Side-chain edits to a minibinder against an archaeal VapC toxin

The starting design is a helical minibinder of 90 residues, modelled against an archaeal VapC family toxin from a type II toxin-antitoxin system. It rests its first, third and fourth helices on a largely helical surface of the target.

The target sequence is MSGVGRCVKSAKRLWSARRGDTLPVLDTQVIFAFNPDDKHHKHSVRVLEEAKTSGNYYISEFAVLELILVLRSRGVSSKDVVDILSALEVVMKEYRLRLLSGLELKDFADAMMFLSEGVTLFDALIAVSARKVDGKVVSDDQSFDKLGVTRIPLSK

The starting binder sequence is LEEYERVLKRVYERFGKKDKKNRKNYKKILKMYKKKGDDEEKIEEVKKEIVDYIFPVVFKYIDEVVGGDDDDDGDSHHRRRRWRRDFLNL

Co-folded model of the target and the binder:
């Protein structure tokens, strides 16, 4: 515990370490599987219940940015995007999902090194974000297997 | 709880009000919200009902918008992967 400027960040890591639990980061796929009609929805519900119980799950800021870019590219107004993000915030509060942020320039450079592996920018950014916690990503996207993280399949 | 209700109203107005079932459920939840008072048990019940309403309404809308390009696979997961690669694969 301690210094004023670092308390919040240190407390999050210390709190999780004391529980001995994993700290998985959810890929954007999991957000889309929140739709009840999605064939992977039952798996996403299991993940949400684990998140509500543990409080140890993250959504990456880059998954949120990816969602924003997709919605805007499909013609959704910025006002409607704000309402969608507000809804996501309420869902995250209820299920105790935490927003993961705080990359340094070095982390962005590390993500750029992964692009030569043929993965998307957002996969690389989510992967380097997960490495700053405990290196675990919930996703069925096998691209994460090349990114130095432990992939936890959603569908399995 | 006031934040939950504000978001519920916006979700209803923007994404839910054209569907008869969503209108009925919204009115039910508003009635519960008005009756909760300071009862912590009722407050938690209302929070759960609001999230259970918001969740399918918003995320079904997201999936419809994202999954609108329907070229082959028929699998919404694969459609989301393809746009992800096409849009952001520079």
């Amino acid at each position: 515990m301690s210094g004023v400027g670092r308390c919040v960040k240190s407390a999050k890591r210390l709190w999780s370490a004391r529980r001995g639990d994993t700290l998985p980061v959810l890929d954007t796929q999991v957000i889309f599987a929140f739709n009840p009609d999605d064939k992977h929805h039952k798996h996403s519900v299991r993940v949400l219940e684990e998140a509500k119980t543990s409080g140890n799950y993250y959504i990456s800021e880059f998954a949120v940015l990816e969602l924003i870019l997709v919605l805007r590219s499909r013609g959704v107004s910025s006002k409607d995007v704000v309402d969608i993000l507000s809804a996501l915030e309420v869902v995250m509060k209820e299920y105790r999902l935490r927003l993961l942020s705080g990359l340094e320039l070095k982390d962005f450079a590390d993500a750029m090194m992964f692009l030569s592996e043929g993965v998307t920018l957002f996969d690389a950014l989510i992967a380097v974000s997960a490495r700053k916690v405990d290196g675990k990503v919930v996703s069925d996207d096998q691209s994460f297997d090349k990114l130095g993280v432990t992939r936890i399949p959603l569908s399995k | 709880l006031e934040e939950y209700e504000r978001v519920l109203k916006r979700v209803y107005e923007r994404f839910g009000k054209k569907d008869k079932k969503n209108r009925k459920n919204y009115k039910k939840i508003l009635k519960m919200y008005k009756k909760k008072g300071d009862d912590e048990e009722k407050i938690e019940e209302v929070k759960k009902e609001i999230v259970d309403y918001i969740f399918p309404v918003v995320f079904k809308y997201i999936d419809e918008v994202v999954g609108g390009d329907d070229d082959d696979d028929g699998d919404s997961h694969h459609r989301r992967r393809r746009w992800r690669r096409d849009f952001l694969n520079l």

Binder helix 1 lies along the target from K79 to E94, with Y4, V7 and F15 making nonpolar contacts among charged neighbors. Helix 3 sets F55, V58, F59 and I62 against a hydrophobic surface that includes target F32, F34, I84 and V91. Helix 4 presents arginines to acidic target residues, among them D38, E66, D123 and D141. All structures and effects described here come from calculation, and none has been measured in the laboratory. Each round edits the parent sequence, meaning the best design so far, and is compared with it.

The first round makes D63N in helix 3, which is predicted to be tolerated, with no real change. The aspartate forms a hydrogen bond to target N35, whereas the asparagine stays against N35 and bonds to the backbone of target F32. One polar contact appears to substitute for another, and the parent sequence keeps D63.

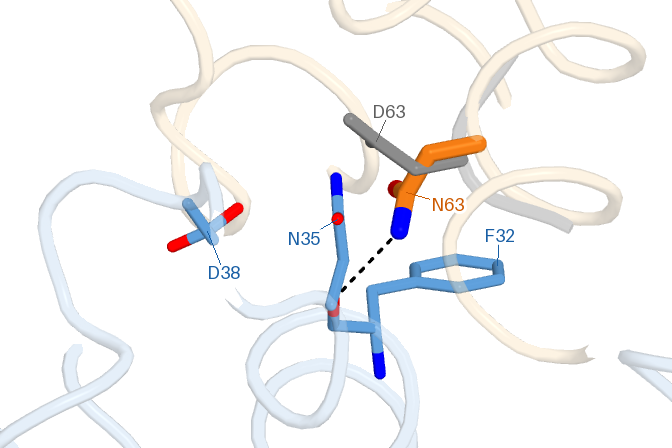
Binder edit D63N, with the old side chain in gray, the new one in orange and target F32, N35 and D38 in blue. Dashes in these pictures mark polar contacts in a single prediction; a bond that most other predictions lack is treated as absent in the text.

In round 2, F59H scores level with the parent sequence and is not retained. The phenylalanine, in helix 3, lies against target I31 and F34. Histidine instead meets target F32 and N35 and forms a hydrogen bond to the F32 backbone, which may compensate for the nonpolar contact given up.

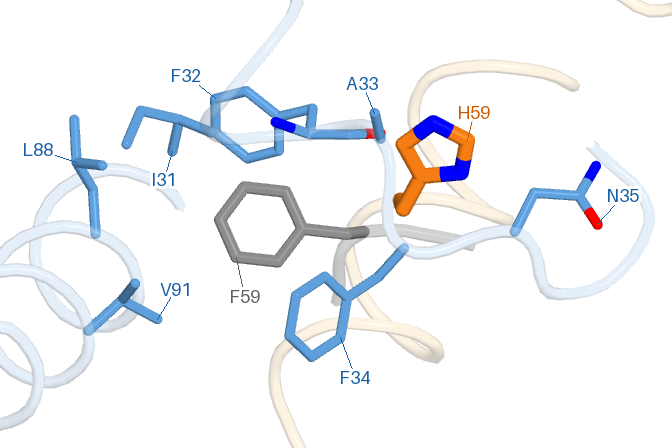
F59H beside target I31, F32, F34 and N35.

Round 3 combines K60R with R80Y, and the pair is favored by the calculation. In helix 3, R60 preserves the salt bridge to target D37 and adds contact with target P36. In helix 4, Y80 gives up the arginine's contact with target F32 and its salt bridge to target D38, and only grazes target E66 in this model. These contacts do not readily explain the gain, and neither edit can be credited alone. Both enter the parent sequence.

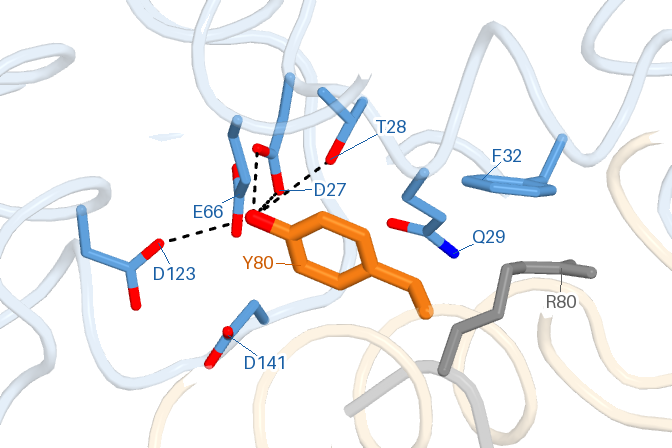
R80Y among target T28, Q29, F32 and E66.

G74A and L90A, made together in round 4, give a predicted loss and are discarded. In the loop before helix 4, G74 shares a backbone hydrogen bond with target K39, while alanine merely brushes target D38 and K39. The terminal position 90 has no lasting contact in either form. The loop may need the conformational freedom of glycine, although an effect of L90A cannot be excluded.

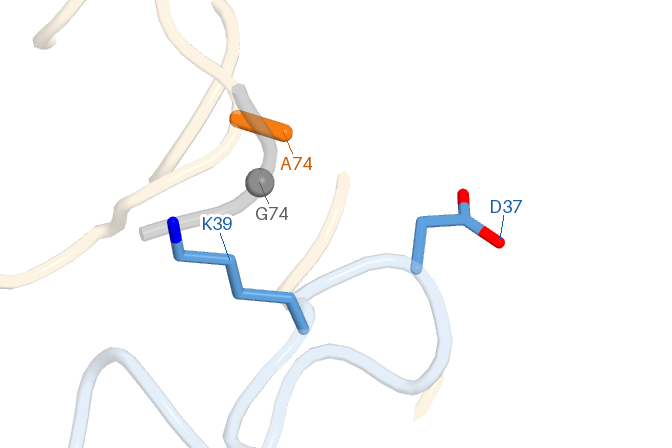
G74A next to target D37 and K39.

Round 5 introduces D75R and H77R, and the result scores below the parent sequence. Loop residue D75 rests against target K39, and H77 in helix 4 against target Q29. The arginines keep neither contact, with R77 only just reaching target D140, and the backbone bond from binder G74 to target K39 also disappears. Placing positive charge near that lysine plausibly unsettles the loop. Neither edit is kept.

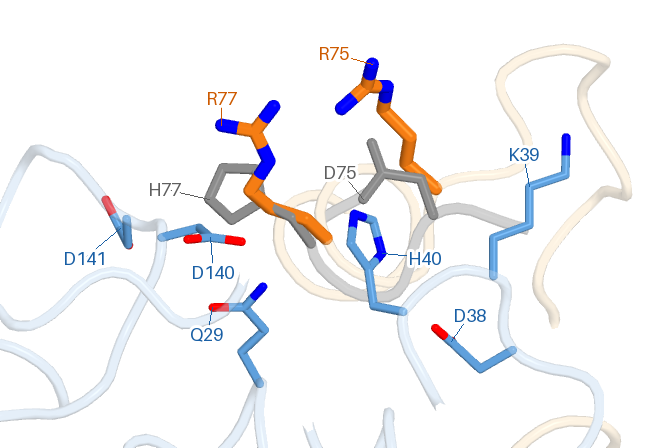
D75R and H77R with target Q29, D38, K39 and D140.

In round 6, V58F with L88R is strongly disfavored by the calculation, and both are dropped. F58 in helix 3 touches target I84 and A87, as valine does, but nearby binder I62 loses target L67. Position 88 in helix 4 has no persistent contact in either model. The larger ring may crowd a closely fitted surface, though the contacts alone do not account for so large a loss.

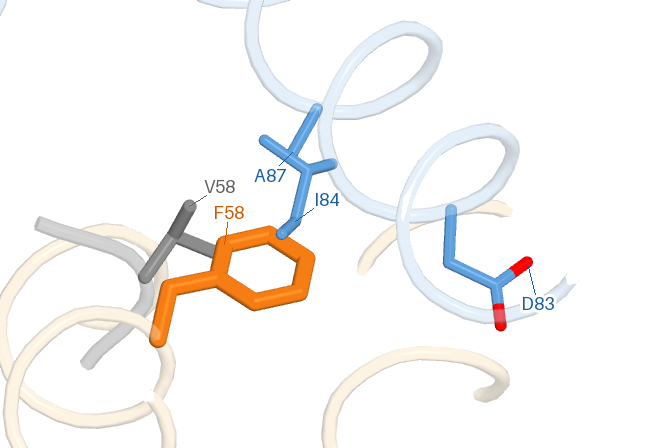
V58F opposite target D83, I84 and A87.

Round 7 pairs E3A and F15L in helix 1, with a neutral predicted effect that leaves the parent sequence unchanged. Alanine removes a salt bridge to target K93, but also removes a negative charge close to target E89. Leucine lacks the phenylalanine's contacts with target D80, D83 and I84. Relief of repulsion might offset the lost interactions, or each change might simply matter little.

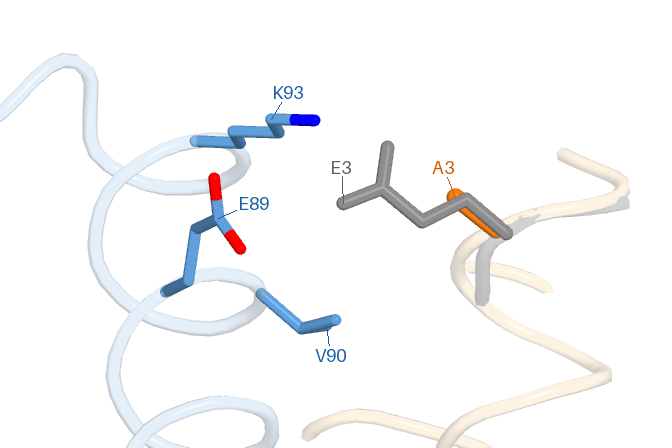
E3A near target E89, V90 and K93.

Round 8 makes E3F alone, and the edit is predicted to stabilize the complex. The glutamate pairs with target K93 at the price of approaching target E89, whereas the phenylalanine lies across target E89, V90 and K93. Even charged side chains have hydrocarbon stems on which a ring can rest. Because alanine also removes the charge, the added packing is a likely source of the gain, although F15L clouds that comparison. F3 joins the parent sequence.

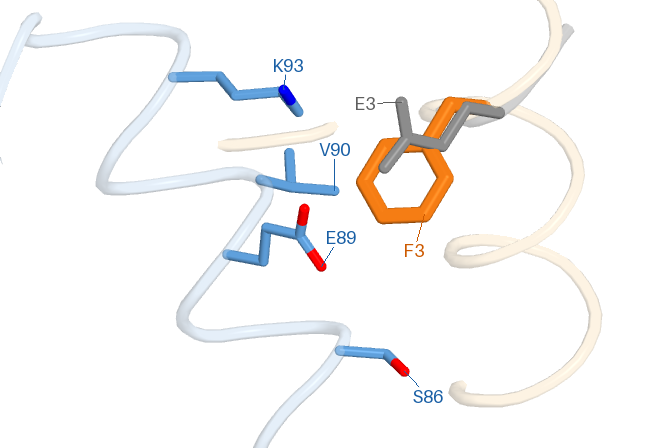
E3F alongside target S86, E89, V90 and K93.

E44A and F87N, in round 9, score about the same as the new parent sequence and are not adopted. Alanine in helix 3 removes a negative charge near target E94, while asparagine in helix 4 loses the ring's contacts with target L69 and S73. Binder R81 gains a salt bridge to target D141, so small gains and losses may cancel.

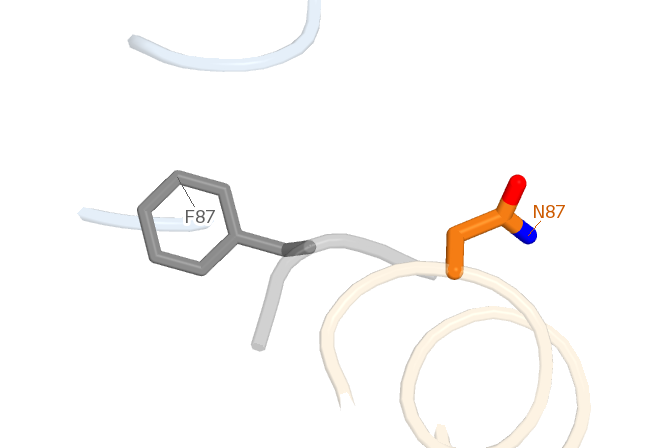
F87N, with the old binder superimposed on the new pose and no target residue near enough to draw.

Round 10 makes Y4L and F55Y, a combination predicted to be severely damaging. In helix 1, Y4 lies against target V90, K93 and E94 and hydrogen bonds to the side chain and backbone of E94; leucine retains only V90. In helix 3, F55 contacts target F34, P36, L48 and V91; tyrosine retains only F34. Its hydroxyl may be poorly accommodated in this nonpolar site, but either edit could dominate the loss. Both are rejected.

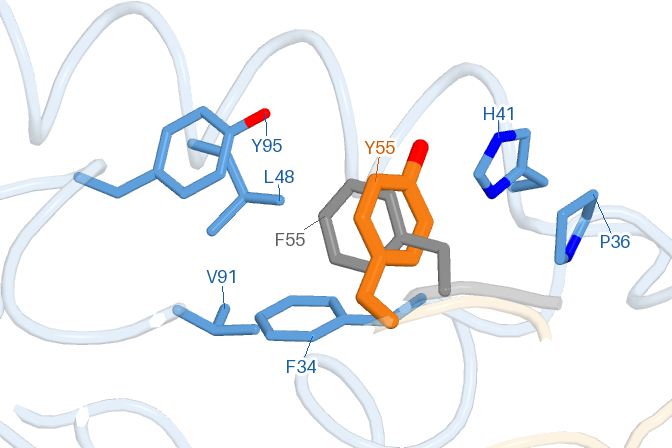
F55Y with target F34, P36, L48 and V91.

In round 11, V7Y and I54L bring a large predicted loss and are set aside. V7 in helix 1 contacts target S86, A87 and V90, and tyrosine loses A87 despite its greater size. Position 54 in helix 3 touches target A87 and V90 as either isomer. Since both positions face the same small patch, altered bulk or branching may disturb how the helices sit together on it.

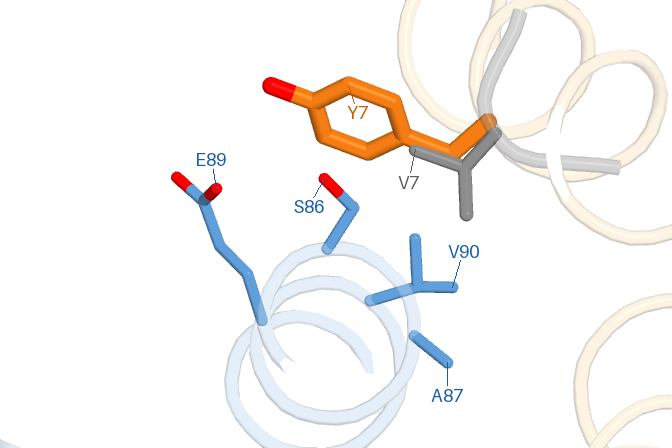
V7Y facing target S86, A87, E89 and V90.

The calculation is indifferent to V65Q in round 12, so valine remains. Near the end of helix 3, the valine touches target R74 and V76, while glutamine touches only V76. The packing against target R74 therefore seems to contribute little.

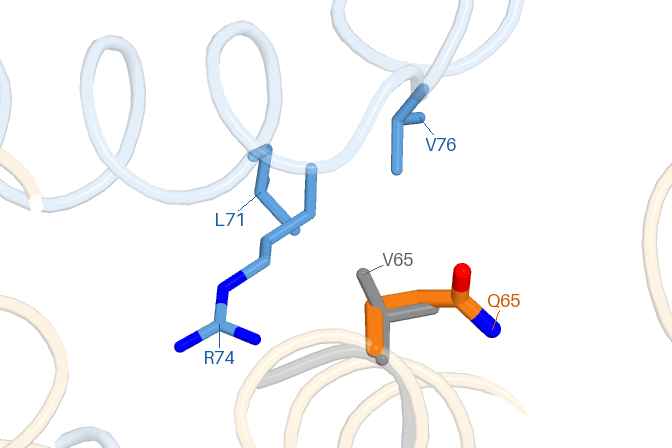
V65Q beside target L71, R74 and V76.

Round 13 makes F87N on its own, and it is predicted to be tolerated without benefit. The contacts with target L69 and S73 again vanish, while binder R81 forms salt bridges to target D123 and D141. The ring appears dispensable, perhaps because helix 4 has other ways to engage the target. The parent sequence keeps F87.

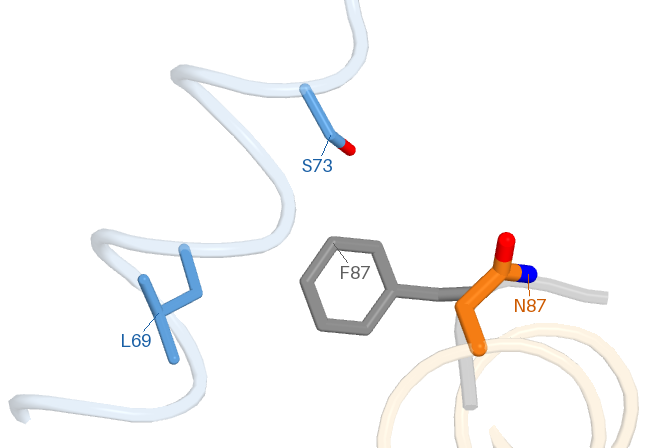
F87N near target L69 and S73.

Y4K and Y80H, in round 14, are predicted to destabilize the complex and are not carried forward. Lysine keeps contact with target V90 but loses target K93 and the hydrogen bonds to target E94. In the model of the current parent sequence, Y80 lies against target T28, F32 and E66 and bonds to E66, whereas histidine reaches only F32. Both replacements of Y4 thus accompany losses, which suggests that it matters, although neither is tested alone.

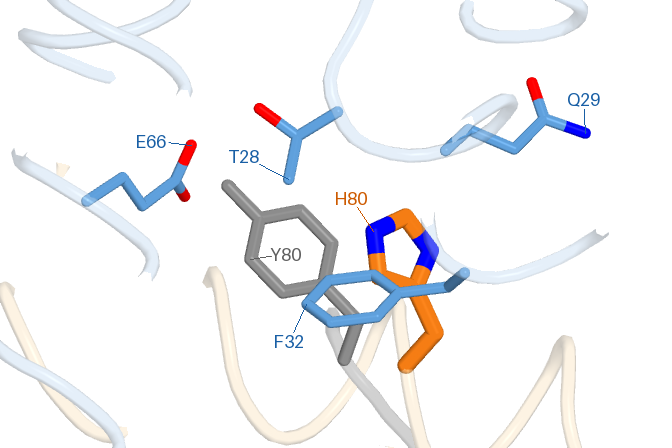
Y80H among target T28, Q29, F32 and E66.

Round 15 combines F55E and Y80F, which the calculation disfavors, and the parent sequence stands. Glutamate exchanges the ring's packing against target F34, P36, L48 and V91 for a hydrogen bond to target Y95. F80 cannot hydrogen bond to target E66, but keeps the tyrosine's packing and adds target V70. A charge in the hydrophobic site around binder position 55 is the likelier cause, though the pairing leaves this unproven.

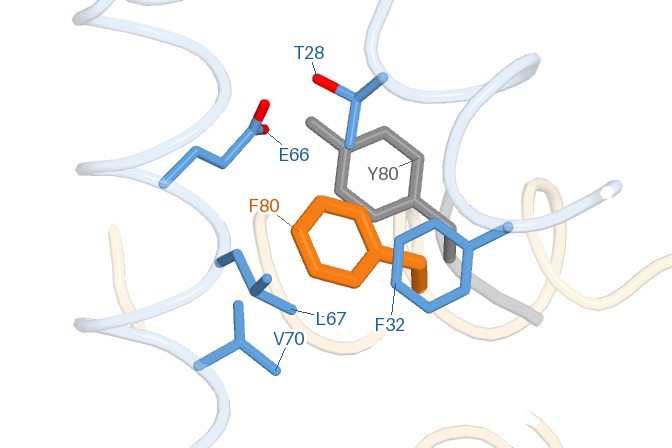
Y80F with target T28, F32, E66 and V70.

In round 16, E64V yields neither a predicted gain nor a loss and is not kept. This helix 3 position makes no sustained contact with the target as either residue, which is consistent with its insensitivity to the change.

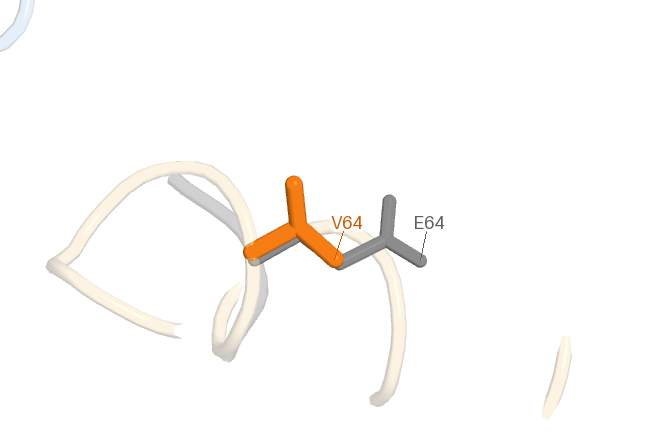
E64V, with no target residue close enough to be shown.

Round 17 makes W83V, which scores on a par with the parent sequence. The tryptophan in helix 4 covers target E66, L69 and V70 and hydrogen bonds to target S73, while valine touches only target R74. Binder Y80 shifts its hydrogen bond from target E66 to the backbone of target Q29, and binder R84 gains contact with E66. Such rearrangement may absorb the loss of the large ring. W83 is retained.

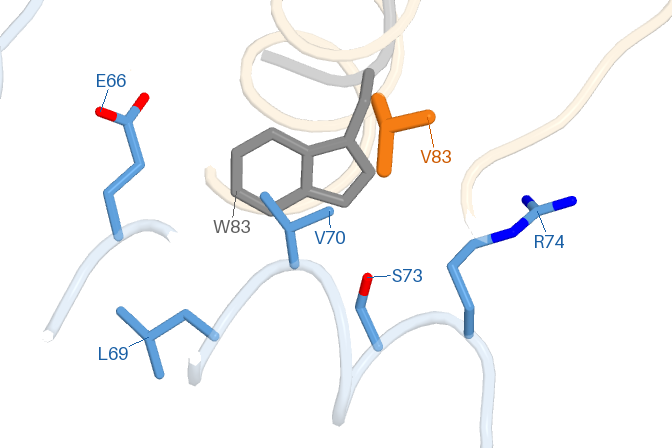
W83V opposite target E66, L69, V70, S73 and R74.

F55M, in round 18, is predicted to be tolerated, with no advantage that would displace the parent sequence. Methionine keeps the contacts with target F34, L48 and V91 and loses that with target P36. Read alongside the tyrosine and glutamate variants, this suggests that the site needs nonpolar bulk more than an aromatic ring.

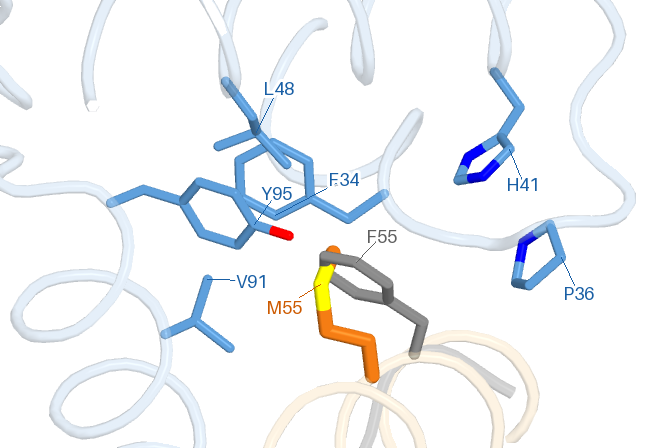
F55M with target F34, P36, L48 and V91.

The best design overall is the one formed in round 8, carrying E3F, K60R and R80Y. It scores far above the starting design, and its interface is predicted with confidence.

Its sequence is LEFYERVLKRVYERFGKKDKKNRKNYKKILKMYKKKGDDEEKIEEVKKEIVDYIFPVVFRYIDEVVGGDDDDDGDSHHRYRRWRRDFLNL

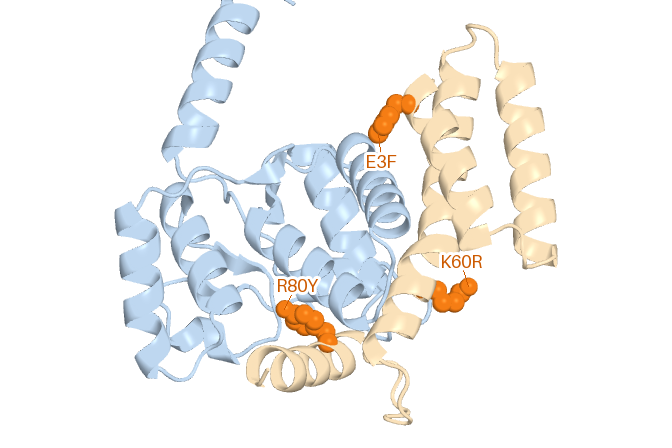
The whole final complex, with the target in pale blue, the binder in pale orange and the side chains from E3F, K60R and R80Y as orange spheres.

The predictions favor a binder that fits helices 1 and 3 closely to the target's nonpolar surface. In helix 1, they prefer phenylalanine at position 3, lying across target E89, V90 and K93, and tyrosine at position 4, bonded to target E94. Position 55 suits phenylalanine or methionine against target F34, L48 and V91, and the β-branched V7, I54 and V58 appear to suit the patch around target A87. Further along, the favored arrangement has R60 at target D37 together with Y80 near target F32 and E66, and keeps G74 and D75 beside target K39. Binder positions 59, 63, 64, 65, 83 and 87 accept the replacements tried without predicted benefit.

The calculations argue against large rings at binder positions 7 and 58, a hydroxyl or charge at 55, removal of the tyrosine at 4, alanine at 74 and arginines at 75 and 77. Each of these cautions is inferred from paired edits, so it is firmer for the combination tested than for any single position.